User: How can a binder cover exposed hydrophobic side chains when acidic groups lie all around them? That is the problem at this site on a Sphingomonas response regulatory domain-containing protein.

The target is: MCHVLVIEDDFLIADHIIQLIETAGATSFAQAGSQDEAIAEARLRPPAFIMSDVTLSAGTGPHAVRAIIAEQGAMPVIFVTGTPGACHPCHAPMVILEKPINERLLIDTFRRLAPH

The starting minibinder, of 71 residues, is: HLSPEERAKIERNKARFERFKKMYKKEEGKDPSEASKEEILDFIERLADRMKEMGVSDESIAKLLKNRPSQ

Computed backbone of the complex, before any changes:
Amino acid sequence: MCHVLVIEDDFLIADHIIQLIETAGATSFAQAGSQDEAIAEARLRPPAFIMSDVTLSAGTGPHAVRAIIAEQGAMPVIFVTGTPGACHPCHAPMVILEKPINERLLIDTFRRLAPH
Amino acid sequence: HLSPEERAKIERNKARFERFKKMYKKEEGKDPSEASKEEILDFIERLADRMKEMGVSDESIAKLLKNRPSQ
């Protein structure tokens, strides 16, 4: 079972991502719409995988991810964004996928990075 | 008794419904329980149009917009 934190402030996009990674094998999800909310949610229920936008209405996905990893250790991260050039800090092995979402690519990437 | 997978599916459906309610309230200014059936169907149609503009597949749109209650 894989608990995934989805950091995305657009509920429609979040639902779309959740449906796709559910198809790819994820079974538990949380959604956070801001940097602070993401950090709080990760503390409440530690994720095994993070799906994140880069820009948020409050804060950024990369800063949220950095904070979570600093507290909880490394885990797979996929950024899904319309602004890939703004993904800082985003370090390998983190993966950046562009919007609009390529459904097959997202599913395949999640499967590749998720624990077997 | 419900399996862990069945509980997880129910929890996901509840969470999706809660996000729908928040979205509706933000955009239409009231809780969906206060809306007519016609208002809800119109909103869903507009969401489908937005998803098509975002590049979401027809299959995904149908799945995302199914209003399936938990058992």
């Amino acid at each position: 079972m894989c608990h995934v934190l989805v950091i995305e402030d657009d509920f429609l996009i979040a639902d779309h991502i959740i449906q796709l990674i559910e198809t790819a094998g994820a079974t538990s999800f949380a959604q956070a719409g801001s940097q602070d909310e993401a950090i709080a949610e990760a503390r409440l229920r530690p994720p095994a995988f993070i799906m994140s936008d880069v820009t948020l209405s409050a804060g950024t996905g990369p800063h949220a991810v950095r904070a979570i990893i600093a507290e909880q250790g490394a885990m797979p991260v996929i950024f899904v964004t319309g602004t890939p050039g703004a993904c800082h800090p985003c370090h390998a092995p983190m993966v950046i996928l562009e919007k609009p979402i390529n459904e097959r690519l997202l599913i395949d990437t999640f499967r590749r990075l998720a624990p077997h | 008794h419900l399996s862990p997978e069945e509980r997880a599916k129910i929890e996901r459906n509840k969470a999706r419904f809660e996000r729908f309610k928040k979205m509706y309230k933000k955009e239409e200014g009231k809780d969906p329980s206060e809306a007519s059936k016609e208002e809800i169907l119109d909103f869903i149609e507009r969401l489908a149009d937005r998803m098509k503009e975002m590049g979401v597949s027809d299959e995904s749109i149908a799945k995302l917009l199914k209003n399936r209650p938990s058992q």

Reply: It has to shield nonpolar surface from water while leaving charged groups solvated or paired. Every structure and change in binding discussed here is a computed prediction, not an observation.

User: What happens with the binder substitutions M54K and S60M?

Reply: M54 in helix 2 grazes target L12, I13 and P100, while S60 in helix 3 hydrogen bonds to target Q19 and E103. The pair is expected to hurt. No reliable pose emerges, but charge near hydrophobic residues or the missing hydroxyl could be responsible.

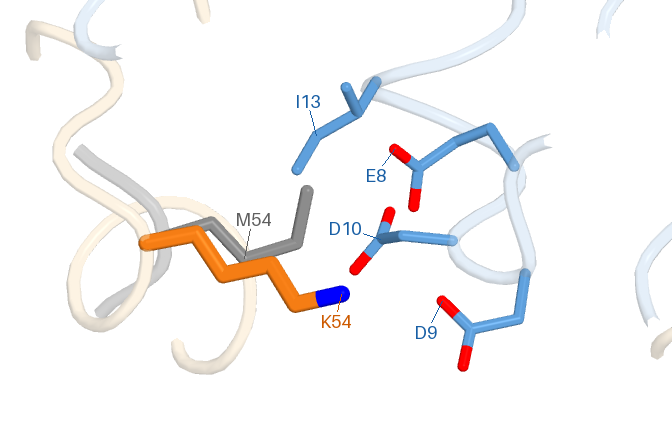
M54K near target E8, D9, D10 and I13, with the old binder overlaid on the new pose, the old side chain gray, the new orange and target residues blue. These views use one predicted model apiece and draw its polar contacts as dashes; the text goes by what most predictions agree on, which may be fewer bonds.

User: What about A8K with L64V?

Reply: A8 in helix 1 brushes target T27. L64 in helix 3 rests against target D15, H16 and Q19, with a backbone hydrogen bond to Q19. This mutant is a predicted loss. Its placement is uncertain, though valine may be too short to fill leucine's space.

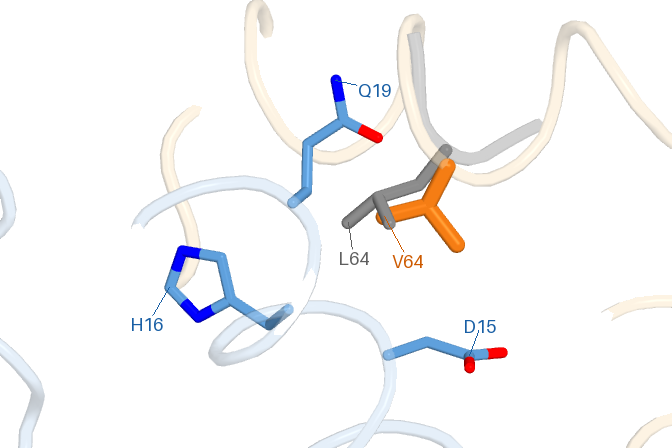
L64V beside target D15, H16 and Q19.

User: And M51H with L64I?

Reply: M51 in helix 2 contacts target L12, and L64 lies across target D15, H16 and Q19. These substitutions are predicted to impair binding severely. There is no dependable pose, but histidine's polarity and isoleucine's branching near the backbone might each disturb packing.

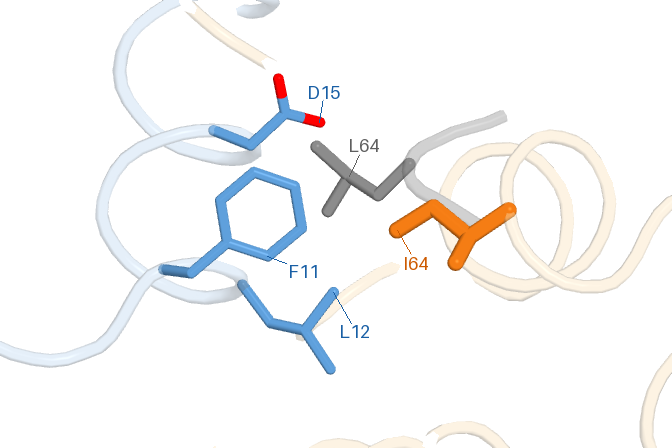
L64I with target F11, L12 and D15, the old binder overlaid on the new pose.

User: How do E11F and M23F fare?

Reply: In helix 1, E11 skims target R45 and M23 sits against target F11 and L12. The mutant is expected to hurt. Its geometry is unresolved, though a rigid ring may fit poorly where methionine can bend.

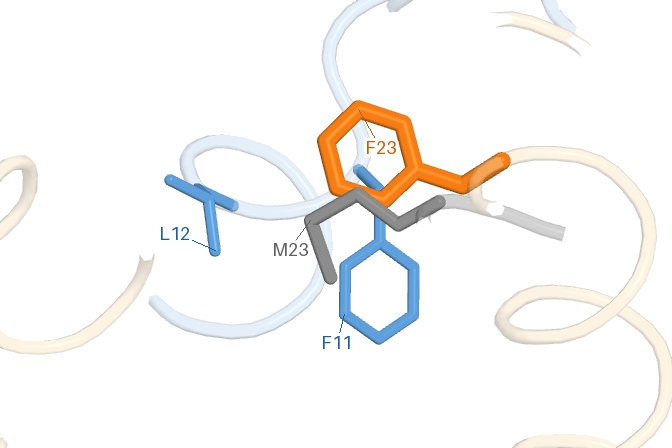
M23F beside target F11 and L12.

User: What do E5K and M51F do?

Reply: E5 in helix 1 has no lasting target contact, and M51 touches target L12. Predicted binding is about unchanged, so the starting design remains the parent sequence. F51 still covers L12, suggesting that another hydrophobic residue can serve here. Elsewhere, gains such as a salt bridge from binder R16 to target E22 may offset losses such as binder L64's hydrogen bond.

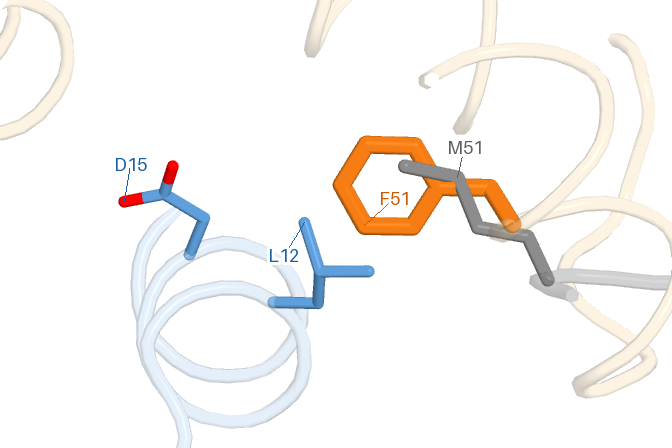
M51F beside target L12 and D15.

User: What about E11D and R12K?

Reply: E11 lightly meets target R45, while R12 in helix 1 lies against target E22 and F29, forming a salt bridge with E22. The predicted effect is neutral, and neither substitution is kept. K12 retains the bridge without the F29 contact, and D11 has no steady partner, so the charge pair may be what matters most.

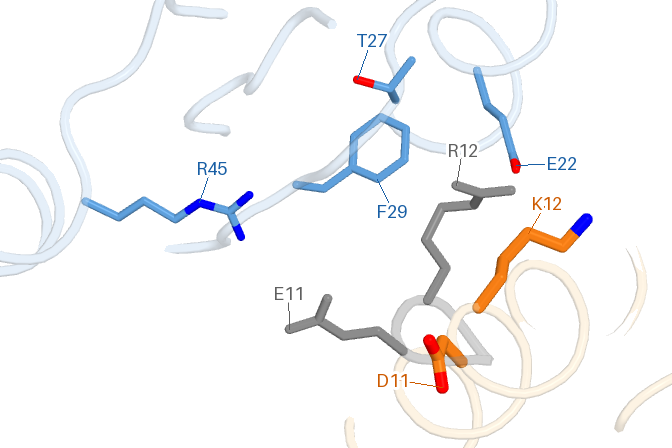
R12K and E11D with target E22, T27, F29 and R45.

User: And E11M with R16A?

Reply: Both helix 1 residues make only glancing contact, E11 with target R45 and R16 with target D15. The result is a predicted loss, without a trustworthy pose. Such faint contacts do not readily explain it.

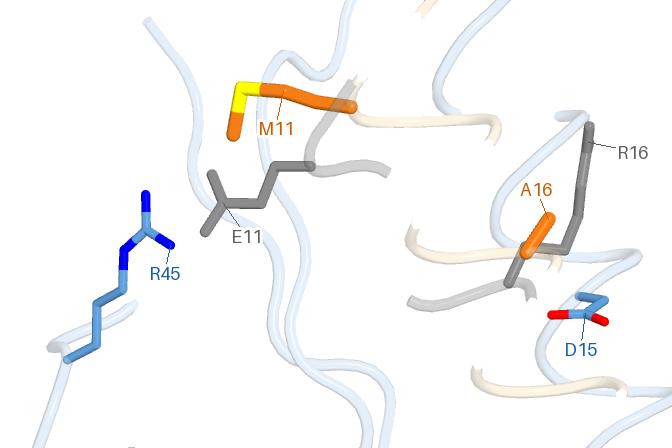
E11M and R16A with target D15 and R45.

User: What follows from V56M and R68M?

Reply: Both lie in loops, V56 against target H16 and R68 without a stable partner. The pair is predicted to improve binding and enters the parent sequence. M56 keeps the H16 contact, M68 grazes target L12, and binder M54 settles onto L12, although binder S60 loses a hydrogen bond to target Q19. Better nonpolar coverage is plausible, but neither substitution can be credited alone.

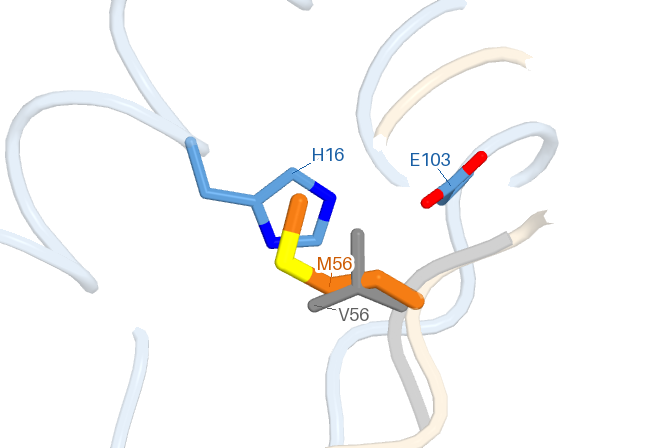
V56M beside target H16 and E103.

User: How about M54D and L64V on that parent sequence?

Reply: M54 now contacts target L12 and I13, and L64 meets target D15 and Q19. A large loss is predicted, with no reliable pose. Aspartate would probably be costly to bury against hydrophobic residues on an acidic surface, and valine may add to the damage.

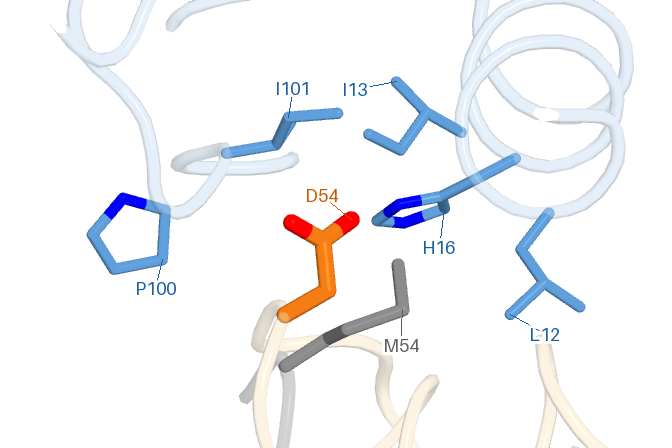
M54D with target L12, I13, H16, P100 and I101.

User: And A15G with M54Y?

Reply: A15 in helix 1 makes no persistent contact, while M54 covers target L12 and I13. This mutant is expected to help, and both substitutions carry forward. Y54 keeps those contacts and also touches and hydrogen bonds to target D10, while G15 has no partner. A ring tipped with a hydroxyl seems suited to this border between nonpolar and acidic surface, though its effect is not isolated.

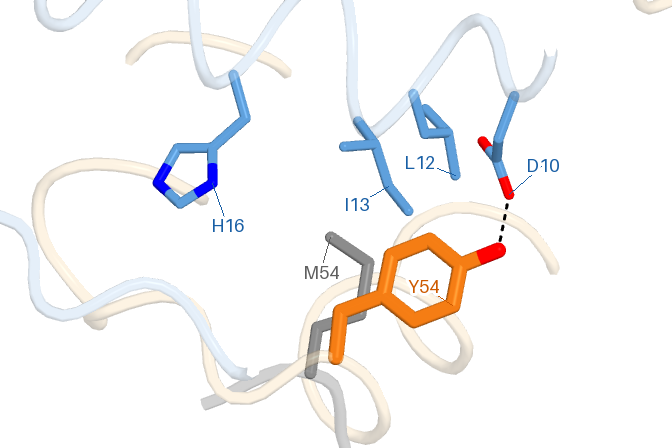
M54Y with target D10, L12, I13 and H16.

User: What do Y54R and L64F do?

Reply: Y54 spans target D10, L12 and I13, and L64 spans target D15, H16 and Q19. Replacing both is expected to hurt badly. The pose is uncertain, but arginine may cover the nonpolar patch poorly, and phenylalanine may crowd the target helix.

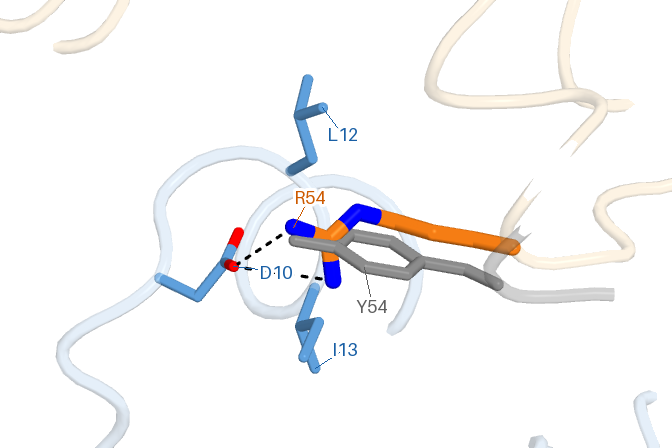
Y54R beside target D10, L12 and I13.

User: What about R16K with M23Y?

Reply: In this parent sequence, R16 forms a salt bridge with target E22, and M23 contacts target F11 and L12. The predicted loss is large. With no dependable structure, lysine's shorter reach and tyrosine's bulk are only possible explanations.

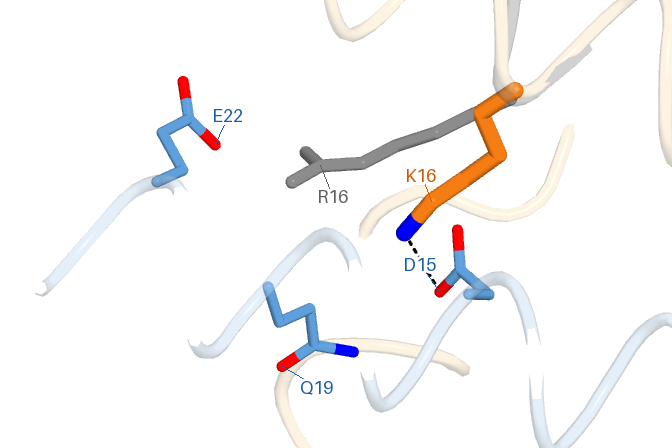
R16K near target D15, Q19 and E22.

User: And M23W with M56S?

Reply: M23 leans on target F11 and L12, and M56 on target H16. The mutant is predicted to impair binding greatly, and cannot be placed with confidence. Tryptophan may be too large for its space, while serine may leave H16 uncovered.

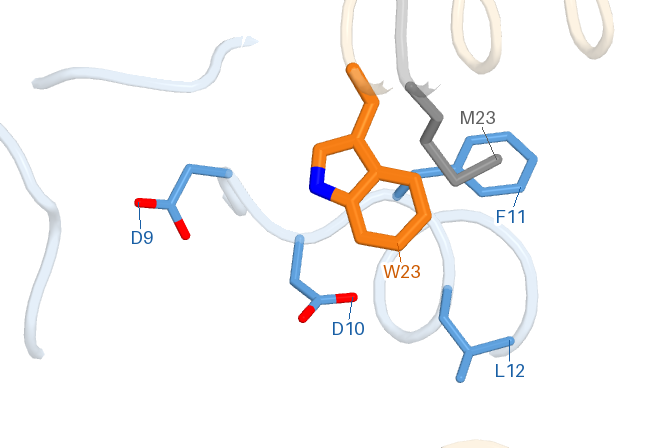
M23W with target D9, D10, F11 and L12.

User: How do K22R and L47F fare?

Reply: K22 in helix 1 lies along target F11, and L47 in helix 2 touches target L12. A large predicted loss follows, with no settled pose. Both substitutions preserve chemical class, which suggests that shape matters at one or both positions.

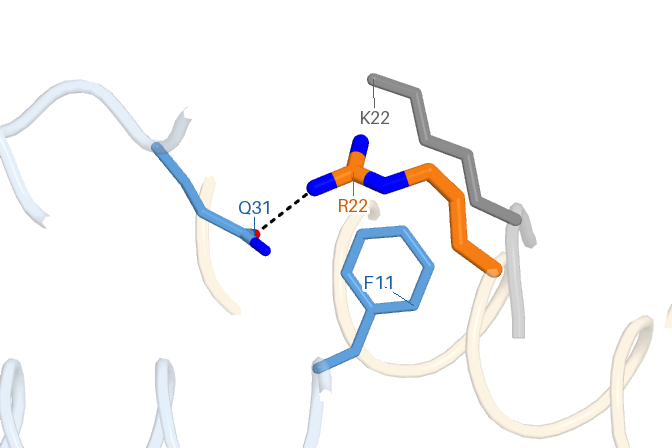
K22R beside target F11 and Q31.

User: What happens with N13R and G55E?

Reply: Neither N13 in helix 1 nor G55 in the loop after helix 2 has a steady target contact. The mutant is a predicted gain and becomes the parent sequence. E55 now rests on target P100, while R13 stays unpaired. The added packing may contribute, as might arginine's longer-range attraction to the acidic target.

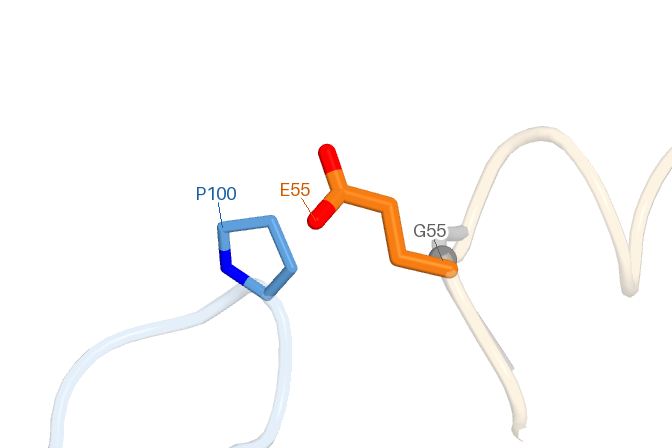
G55E beside target P100.

User: What about R12M and M56L?

Reply: R12 pairs with target E22, touches F29 and hydrogen bonds to the T27 backbone, while M56 meets target H16. These substitutions are expected to hurt severely. No reliable pose results, but methionine cannot replace arginine's salt bridge, and leucine may fit H16 differently.

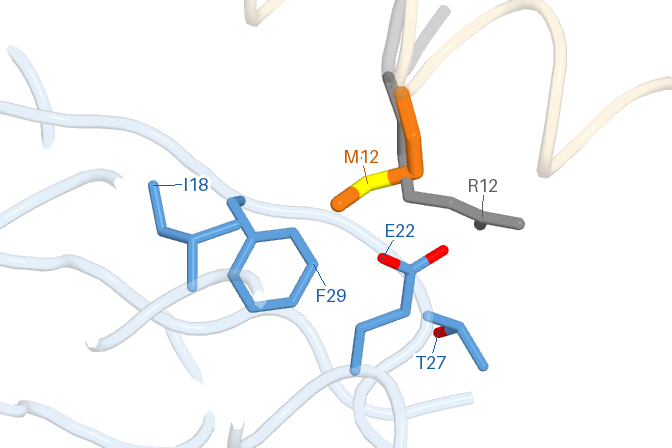
R12M with target I18, E22, T27 and F29.

User: And R16V with M56T?

Reply: R16 now only brushes target E22, and M56 contacts target H16. The pair is predicted to impair binding sharply. T56 still touches H16, but V16 has no stable partner. Binder R12 leaves target F29, and binder S57 and S60 lose backbone hydrogen bonds to target E103 and Q19, respectively, suggesting a shift across the interface.

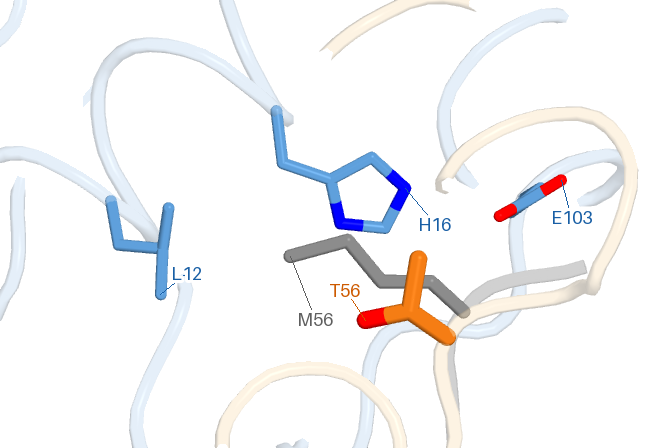
M56T with target L12, H16 and E103.

User: What do R12S and Y54I do?

Reply: R12 engages target E22, T27 and F29, and Y54 engages target D10, L12 and I13. The prediction is a large loss. S12 makes only a hydrogen bond to E22, I54 touches only L12, and binder L64 loses target H16. The smaller side chains apparently cannot span the same partners.

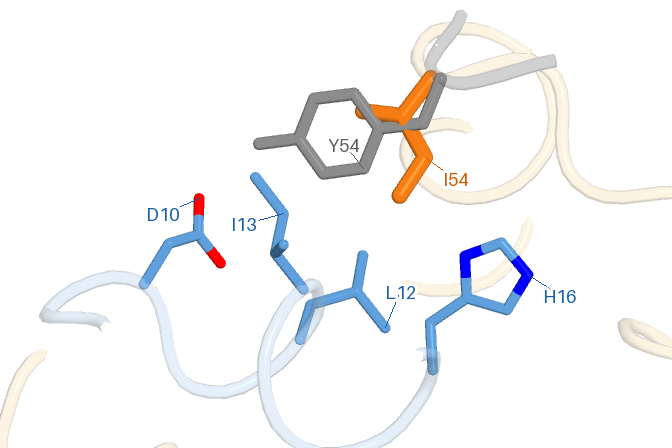
Y54I with target D10, L12, I13 and H16.

User: Which design comes out best overall?

Reply: The one carrying N13R, A15G, M54Y, G55E, V56M and R68M, a large predicted gain over the start, with a confidently modelled interface.

Its sequence is: HLSPEERAKIERRKGRFERFKKMYKKEEGKDPSEASKEEILDFIERLADRMKEYEMSDESIAKLLKNMPSQ

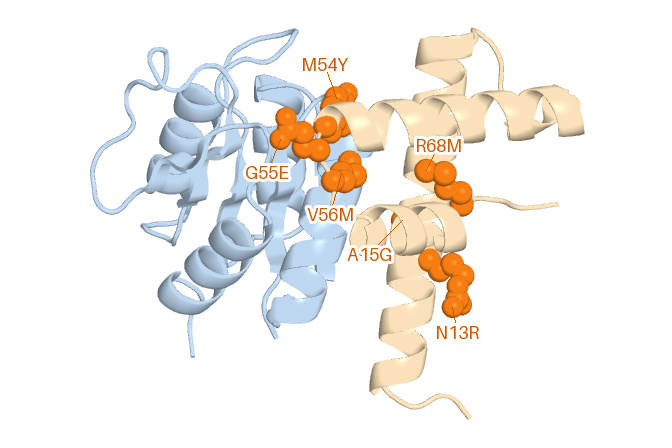
The final complex, with the target pale blue, the binder pale orange and side chains that differ from the start as orange spheres.

User: So what does this target want from a binder?

Reply: The predictions favor nonpolar cover over target F11 and L12, supplied by binder M23, L47 and M51 and the long side chains of R19, K22 and R50. Phenylalanine appears tolerated at binder position 51. Nearby, they favor tyrosine at 54 to reach target D10, L12 and I13, glutamate at 55 against target P100, methionine at 56 against target H16, and leucine at 64 across target D15, H16 and Q19.

Polar partners surround this core. A positive side chain at binder position 12 pairs with target E22, binder R19 pairs with target D15, and binder S57 and S60 hydrogen bond to target E103.

The predictions disfavor mutants with aromatics at binder position 23, charge at 54, an uncharged residue at 12, replacements for R16 or L64, serine, threonine or leucine at 56, or K22R together with L47F. Because the substitutions all come in pairs, each preference at a single position remains an inference.